# Fitting a minibinder to a charged, partly oily surface

How do you bury a protein's hydrophobic patches without stranding the charges beside them? This site on gamma-glutamylcyclotransferase from *Persicimonas caeni* poses that problem, mixing nonpolar side chains with glutamates, a lysine and an arginine.

The target sequence is: MTVRTEQMTRLFVYGTLRPSESRWPAIEEFVARAEPAKLEGFRMHALPEGYPAIEPGQGEVIGTLLHLEPALVVAALAKADQIEGYIEGSPDSLYERVVVDVGGADAYTYVYHPNRRDHLHTRGRLIESGDWLNRG

The starting binder, 66 residues with three helices, is: MSFSDLTEKAKKLIILDIIFFLDPDADPEEYMKKYYEIRKGFTEEEEKNYKKMKKAFLLAIAEVLQ

Here is the predicted structure of the unmutated complex.
Amino acid sequence: MTVRTEQMTRLFVYGTLRPSESRWPAIEEFVARAEPAKLEGFRMHALPEGYPAIEPGQGEVIGTLLHLEPALVVAALAKADQIEGYIEGSPDSLYERVVVDVGGADAYTYVYHPNRRDHLHTRGRLIESGDWLNRG
Amino acid sequence: MSFSDLTEKAKKLIILDIIFFLDPDADPEEYMKKYYEIRKGFTEEEEKNYKKMKKAFLLAIAEVLQ
Repeated sequence: MTVRTEQMTRLFVYGTLRPSESRWPAIEEFVARAEPAKLEGFRMHALPEGYPAIEPGQGEVIGTLLHLEPALVVAALAKADQIEGYIEGSPDSLYERVVVDVGGADAYTYVYHPNRRDHLHTRGRLIESGDWLNRG
Repeated sequence: MSFSDLTEKAKKLIILDIIFFLDPDADPEEYMKKYYEIRKGFTEEEEKNYKKMKKAFLLAIAEVLQ
């Protein structure tokens, strides 16, 4: 008998993976439920490539907290990682999957990879609302 | 309700979902293009039945693969 620690089943999404956004269909099948949420201590830019990216900073990010089906979490994260261009341990990742605090609960989210900071700051446009769906 | 009770569109979409789930190398962009194409004209009832049935299949598949 193997005793397991609790697997993280929460994923905070703020851009194209939000319900009804362009990439939602690729992850919807793994989601048990979704609720509005916000992430403190991060700021968001719109990238010219057509999607948002967040990094640590003053502000808040408006998004959705996804509660993944426990039996499907591994598959869900594999698909989300593929979409976000996260490769564990790779300095060439587009986004990095990290653990953040969302309303007092730990959740995964995707932050822009630190090695790409120059692109974010020179080509990105700050979204002052913190909300991809209200980006002006 | 059984799989055979679904509309042809809903059946095709569930099959697409299962293929996407099972293939770790599947291209999400190709999946999404087919996803939106197949579901054109979905009714509220189709959406409800599709979502319920696909979840049942994916959970059953995940159980078998463990």

All structures and binding effects here are model predictions, and experiments might tell a different story. Each step changes the template, meaning the best design so far, and is judged against it.

## The third helix and its neighbors

Step 1 gives the binder valine in place of Ala26, asparagine in place of Ala62 and isoleucine in place of Val64. Ala26 makes a backbone hydrogen bond to the target's Gln82, Ala62 grazes target Ala71 and Leu72, and Val64 has no lasting contact. The combination is predicted to improve binding and becomes the template.

The binder shifts, with Val26 brushing target Arg23 and Ile64 still making no steady contact. Asn62 hydrogen-bonds to the backbone of target Ala71, Val73, Val74 and Ala75, where a loop enters a helix. Amides suit such exposed backbone, though this step cannot apportion the credit.

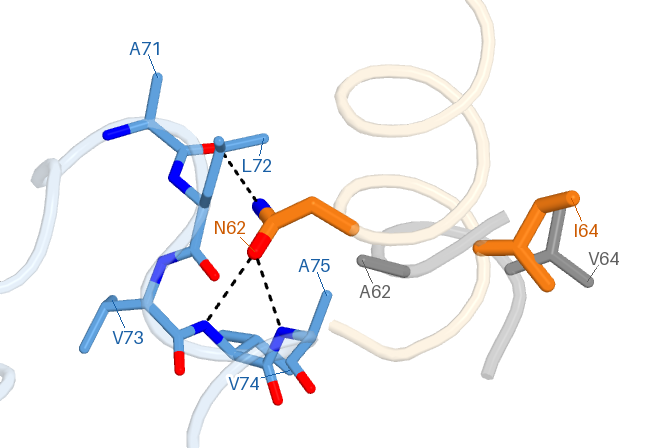
Asparagine in place of Ala62 and isoleucine in place of Val64 near target Ala71 to Ala75, with old side chains gray, new ones orange and target residues blue. Here and below, any dashes link polar atoms that lie close in one sampled model; only those that persist from model to model count as bonds in the text.

Step 2 puts methionine in place of the binder's Leu65, which rests against target Ala75. The calculation strongly disfavors it and finds no reliable placement for the binder. Leucine's compact branch may fit better than a flexible chain, but one small contact hardly explains so large a loss.

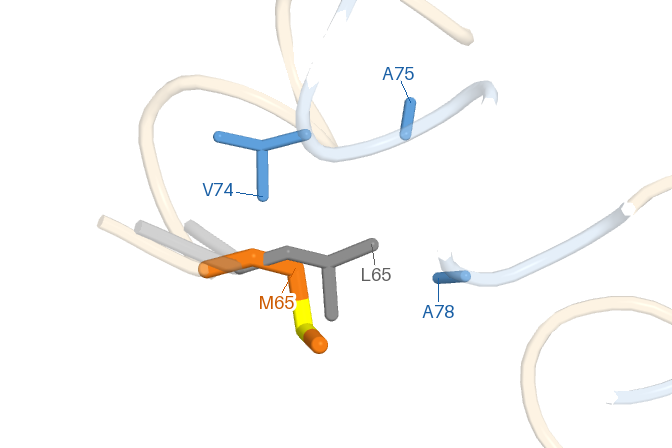
Methionine in place of Leu65, with target Val74, Ala75 and Ala78.

## The phenylalanine pair and the surrounding contacts

Step 3 tries valine in place of Phe20, tyrosine in place of Phe21 and phenylalanine in place of Lys54. On the target, Phe20 covers Pro25 and Ala26, Phe21 meets Phe30 and Lys79, and Lys54 lies against Glu29. Both phenylalanines also make backbone hydrogen bonds to Lys79.

This is a far poorer predicted binder, with an uncertain pose. Shrinking one ring, adding a hydroxyl to the other and removing a charge beside a glutamate could each contribute.

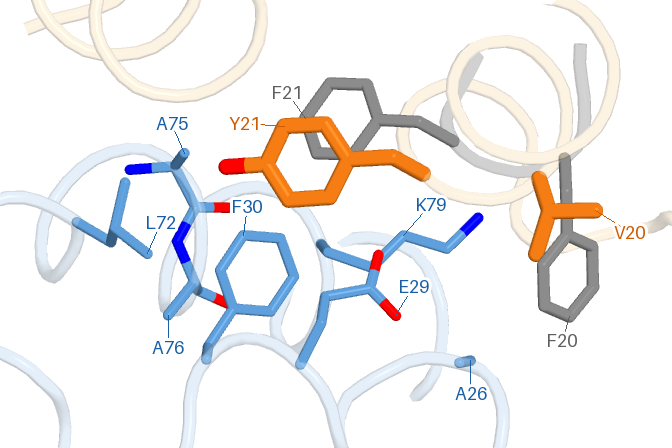
Valine in place of Phe20 and tyrosine in place of Phe21, overlaid on the template's pose near target Ala26, Phe30 and Lys79.

Step 4 makes a single change, tryptophan in place of Phe21, the binder ring against target Phe30 and Lys79. It is expected to hurt binding. The pose moves, and tryptophan only skims Lys79, with no packing on Phe30. The larger ring probably does not fit the same space.

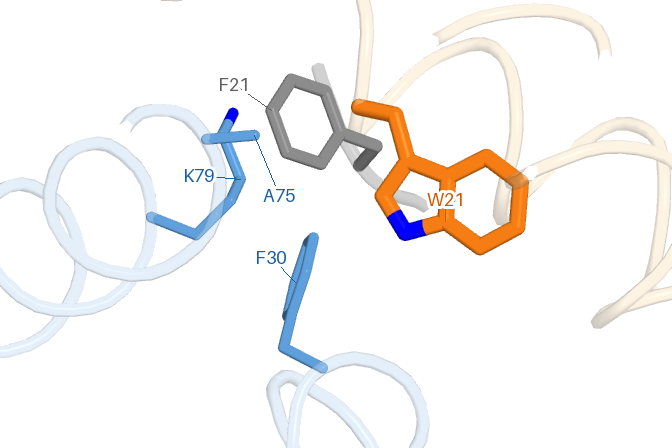
Tryptophan in place of Phe21, with target Phe30, Ala75 and Lys79.

In step 5 the binder takes methionine in place of Ile18, asparagine in place of Phe21 and alanine in place of Ile64. Only Phe21 has steady target contacts, again Phe30 and Lys79. The variant underperforms badly in silico and cannot be positioned with confidence. A small amide seems a poor substitute for nonpolar packing, although losing the isoleucines could also disturb the fold.

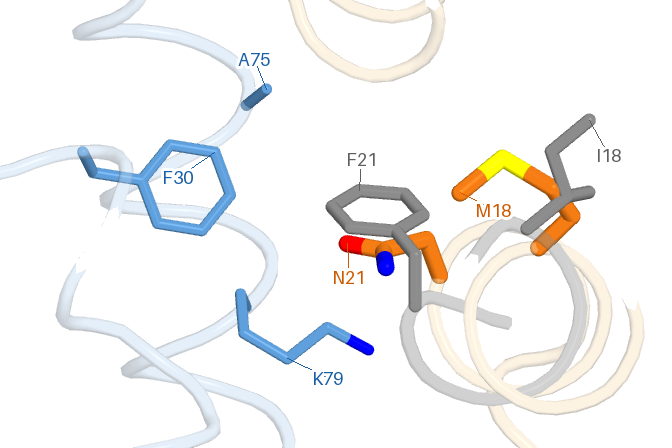
Asparagine in place of Phe21 and methionine in place of Ile18, with target Phe30, Ala75 and Lys79.

Step 6 brings leucine in place of Phe20, glycine in place of Asp23 and valine in place of Leu58. On the target, Phe20 touches Pro25, Ala26 and Lys79, Asp23 grazes Lys79 and Gln82, and Leu58 sits against Glu29, Phe30 and Leu72. Predicted binding falls sharply, and no dependable pose emerges. Smaller side chains may leave gaps, while glycine may loosen the loop.

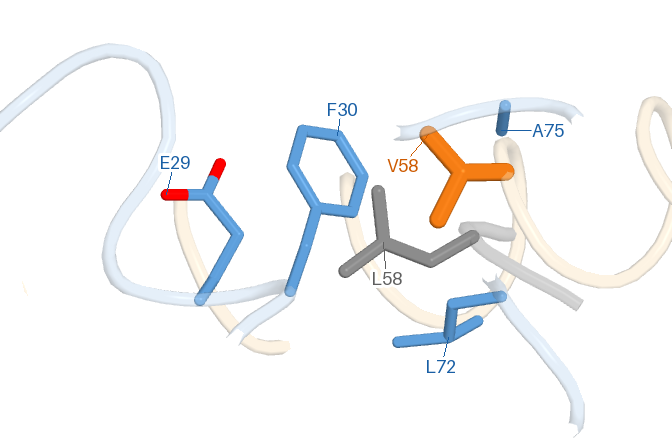
Valine in place of Leu58, with target Glu29, Phe30, Leu72 and Ala75.

Step 7 combines glutamine in place of Phe21, aspartate in place of Pro28 and methionine in place of Asn62. The old residues contact, respectively, the target's Phe30 and Lys79, its Arg23, and its backbone around Val73. The set is predicted to impair binding severely, leaving the arrangement unresolved. Methionine cannot reproduce the amide's hydrogen bonds, but the missing ring or proline could matter as much.

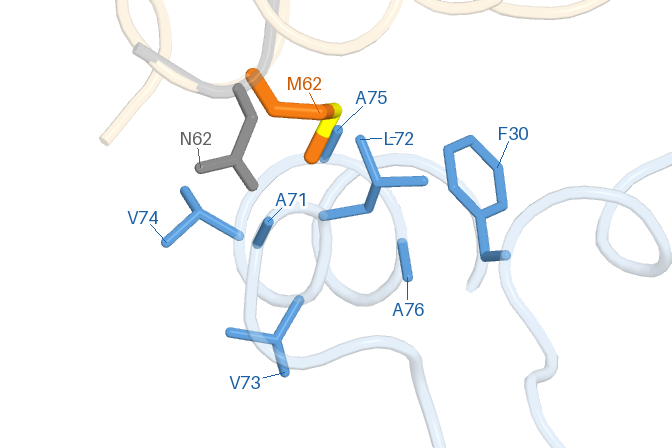
Methionine in place of Asn62, overlaid on the template's pose near target Ala71 to Ala76.

Step 8 changes the binder's third helix: arginine in place of Leu58, phenylalanine in place of Leu59 and phenylalanine in place of Leu65. Together these leucines cover target Glu29, Phe30, Ala71, Leu72 and Ala75. The result is heavily disfavored by the calculation, with no convincing pose. Arginine may bury a charge among nonpolar groups, and the rings may crowd the surface.

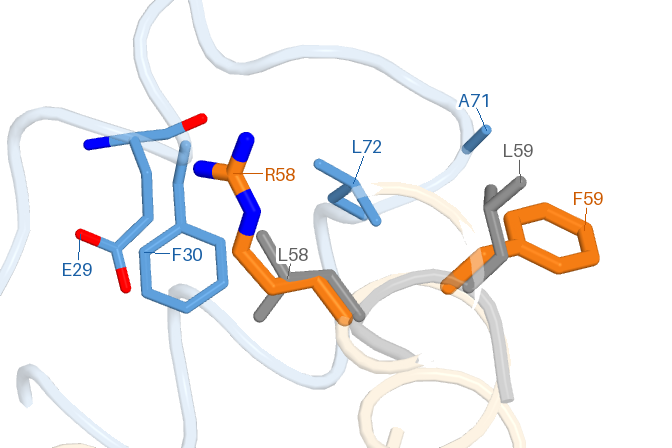
Arginine in place of Leu58 and phenylalanine in place of Leu59, overlaid on the template's pose near target Glu29, Phe30, Ala71 and Leu72.

Step 9 uses histidine in place of Phe20, leucine in place of Phe21 and methionine in place of Leu59. The rings span target Pro25, Ala26, Phe30 and Lys79, while Leu59 meets target Ala71 and Leu72. These changes are expected to hurt greatly, and the model cannot settle on a complex. Keeping a ring at one position and nonpolar character at the others is apparently not enough.

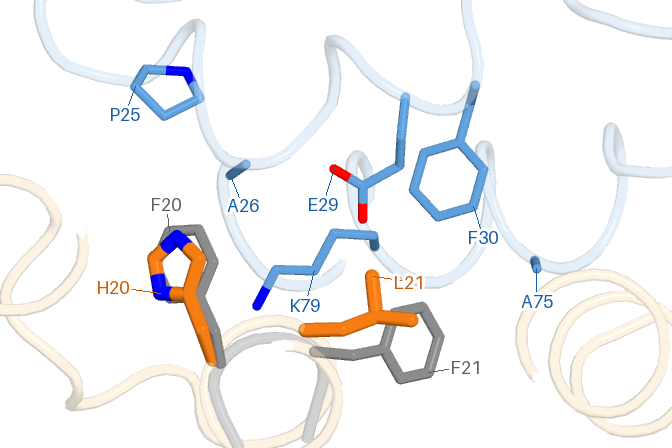
Histidine in place of Phe20 and leucine in place of Phe21, overlaid on the template's pose near target Pro25, Ala26, Phe30 and Lys79.

## Along the second and third helices

Step 10 introduces glutamine in place of Leu22, isoleucine in place of Met32 and proline in place of Asn62. Leu22 brushes target Gln82, Met32 lies on target Pro25, and Asn62 bonds to the target backbone. A much poorer predicted binder results, its placement in doubt. Proline is one suspect, since it lacks the side-chain amide and tends to kink helices.

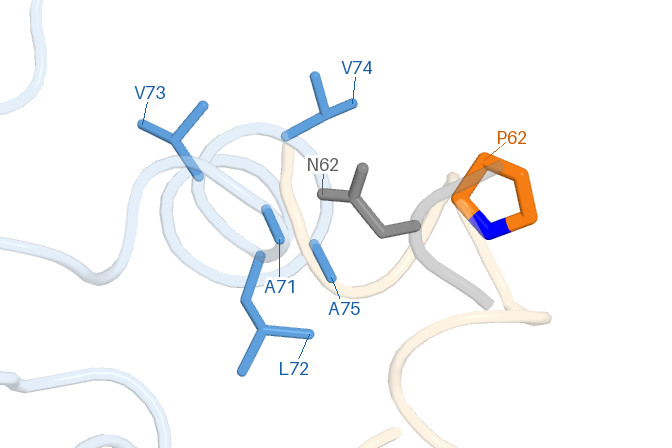
Proline in place of Asn62, overlaid on the template's pose near target Ala71 to Ala75.

Step 11 has tyrosine in place of Lys54, glutamate in place of Leu65 and phenylalanine in place of Gln66. The old side chains touch target Glu29, Ala75 and Val74, respectively. The variant falls far short in silico and has no trustworthy pose. A charge against alanine or a bulky ring beside glutamate could be responsible.

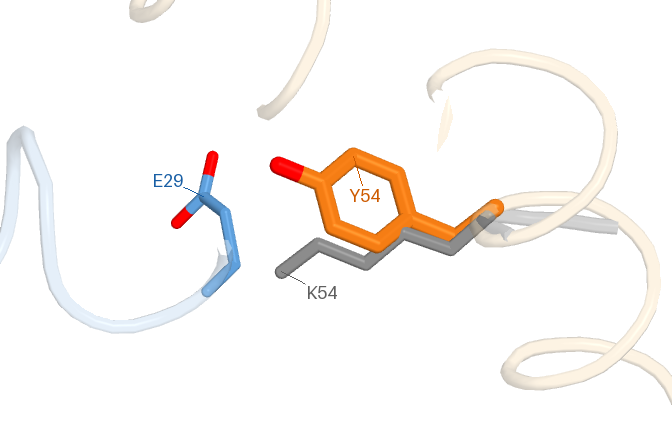
Tyrosine in place of Lys54, overlaid on the template's pose near target Glu29.

## The loop after the first helix

Step 12 places tyrosine in place of the binder's Pro24, which leans on target Gln82. This is predicted to impair binding. Tyrosine makes only glancing contact with Gln82, although binder Asp23 gains a backbone hydrogen bond to it. Proline's rigidity may help shape the loop.

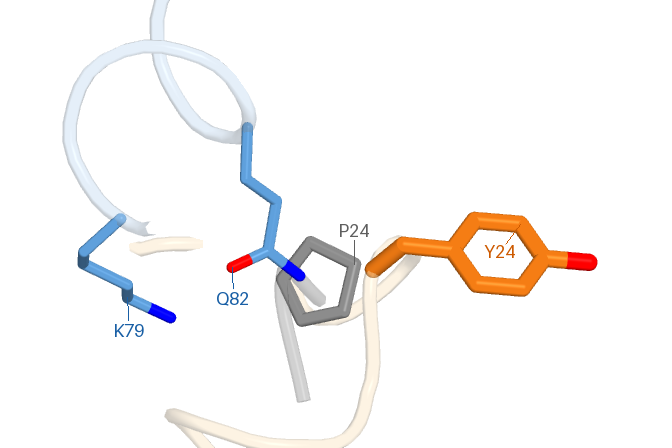
Tyrosine in place of Pro24, with target Lys79 and Gln82.

Step 13 restores alanine in place of the binder's Val26, which lightly touches target Arg23. The reversal is disfavored by the calculation. Alanine has no steady contact, and binder Pro24 stops packing on target Gln82, despite small gains elsewhere. Valine therefore seems to contribute to the gain in step 1, perhaps by positioning the loop.

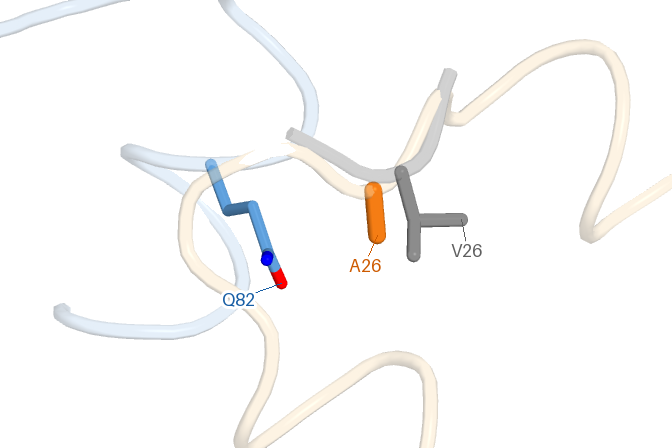
Alanine in place of Val26, with the old binder overlaid on the new pose near target Gln82.

## Around the target's glutamates

Step 14 puts asparagine in place of the binder's Lys54, which lies against target Glu29 without forming a salt bridge. The change is predicted to improve binding greatly and joins the template.

Asn54 hydrogen-bonds to Glu29. Elsewhere, binder Asp17 gains a salt bridge to target Lys79, and binder Phe20 leaves target Ala26 for Gln82, moving its backbone hydrogen bond there from Lys79. A short polar side chain may let the surfaces settle together better than lysine or the rings tried earlier.

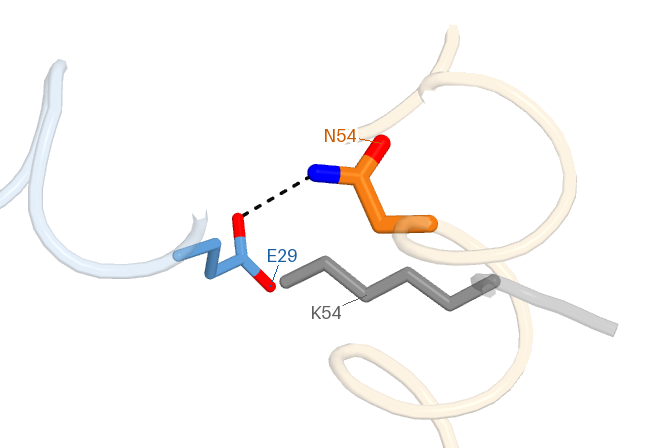
Asparagine in place of Lys54, with target Glu29.

Step 15 gives the binder tyrosine in place of Phe20, valine in place of its own Glu29 and leucine in place of Tyr36. On the target, Phe20 now covers Lys79, Gln82 and Ile83, the glutamate pairs with Arg23, and Tyr36 touches Pro25 and bonds to the Ser22 backbone. The calculation strongly disfavors the trio and yields no firm pose. Losing a salt bridge and a hydrogen bond together is a plausible cause, as is the added hydroxyl.

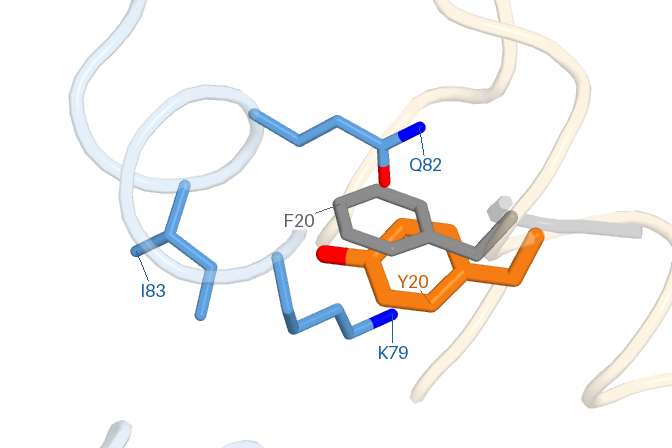
Tyrosine in place of Phe20, with target Lys79, Gln82 and Ile83.

Step 16 tries proline in place of the binder's Glu44, which has no regular target contact. Predicted binding is essentially unchanged, and the template stays as it is. Proline makes no steady contact either, and is probably tolerated because it sits near the start of a helix.

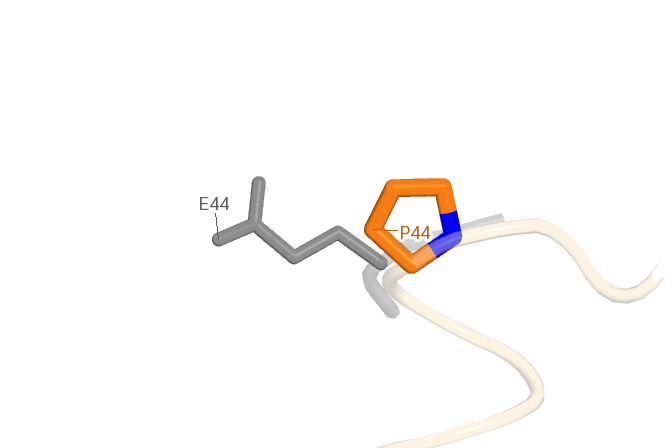
Proline in place of Glu44, with no target residue close enough to draw.

Step 17 combines isoleucine in place of Tyr50, glutamine in place of Lys55 and histidine in place of Asn62. These positions respectively graze target Glu29, rest on target Leu72 and bond to the target backbone. Binding is expected to suffer badly, and the pose is unreliable. Histidine can form hydrogen bonds but may lack the right geometry, though the other changes cloud that reading.

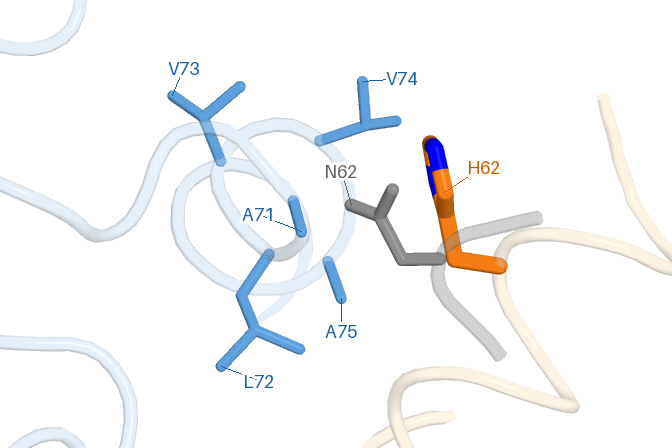
Histidine in place of Asn62, overlaid on the template's pose near target Ala71 to Ala75.

Step 18 removes one hydroxyl, with phenylalanine in place of the binder's Tyr50, a residue that just reaches target Glu29. The variant underperforms in silico. The ring's contact remains faint, but binder Asn54 loses its bond to Glu29 and binder Tyr36 loses target Ser22 and Pro25. New salt bridges from binder Arg39 to target Glu28 and Glu29 apparently do not compensate, so the hydroxyl may help organize this region.

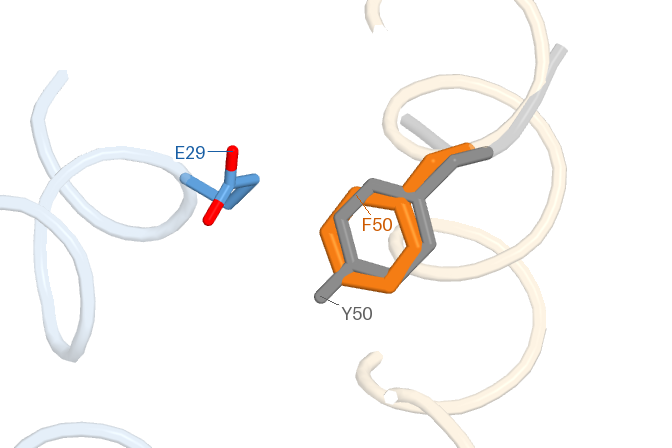
Phenylalanine in place of Tyr50, with target Glu29.

Step 19 brings serine in place of Asp25, methionine in place of Tyr35 and arginine in place of Lys55. Asp25 has no steady partner, Tyr35 lies on target Pro25, and Lys55 rests on target Leu72. This design outperforms the template in silico and replaces it.

Ser25 remains without steady contact, Met35 keeps the packing on Pro25, and Arg55 forms a salt bridge with target Glu69, while binder Asp17 loses its bridge to target Lys79. The new charge pair is an appealing explanation, but it is not tested alone.

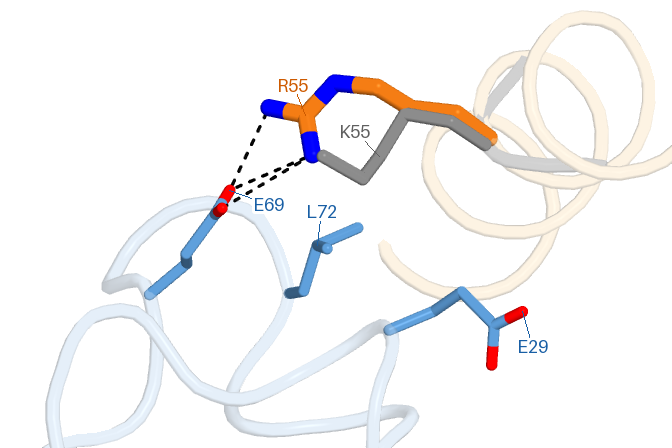
Arginine in place of Lys55, with target Glu29, Glu69 and Leu72.

## The whole interface

The best design carries the changes from steps 1, 14 and 19. It is a far better predicted binder than the start, with a confidently modelled interface.

Its sequence is: MSFSDLTEKAKKLIILDIIFFLDPSVDPEEYMKKMYEIRKGFTEEEEKNYKKMNRAFLLAINEILQ

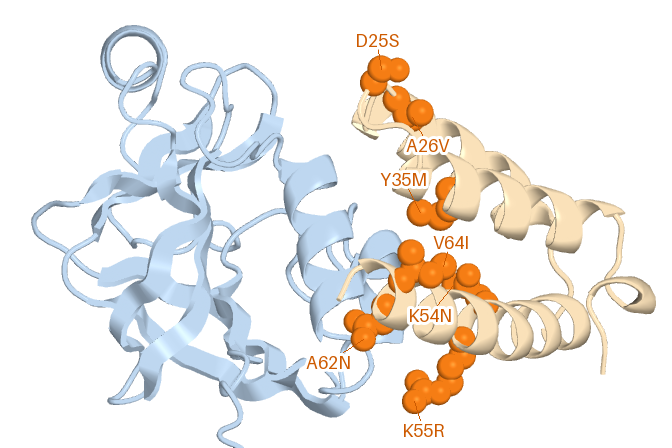
The final complex, with the target pale blue, the binder pale orange and side chains that differ from the start shown as orange spheres.

The predictions favor a nonpolar center with well-fitted side chains. Binder Phe20 and Phe21 cover target Ala75, Lys79, Gln82 and Ile83, while binder Leu58 and Leu59 meet target Phe30 and Leu72. On the second helix, Met35 and Tyr36 cover target Pro25.

Around that center, they favor compact amides and complementary charges. Binder Asn62 bonds to the target backbone between Ala71 and Ala75. Asparagine at binder position 54 gives the clearest single gain, although its bond to target Glu29 is not among the final design's main contacts. The binder's Glu29 pairs with target Arg23, and its Arg39, Lys51 and Arg55 pair with target Glu29, Glu28 and Glu69, respectively.

Single changes argue against tryptophan at binder position 21 and methionine at 65, and for keeping Pro24, Val26 and Tyr50 despite their modest contacts. The calculation also disfavors every variant that replaces Phe20, Leu58, Leu59 or Asn62, a less certain warning because those changes always come with others.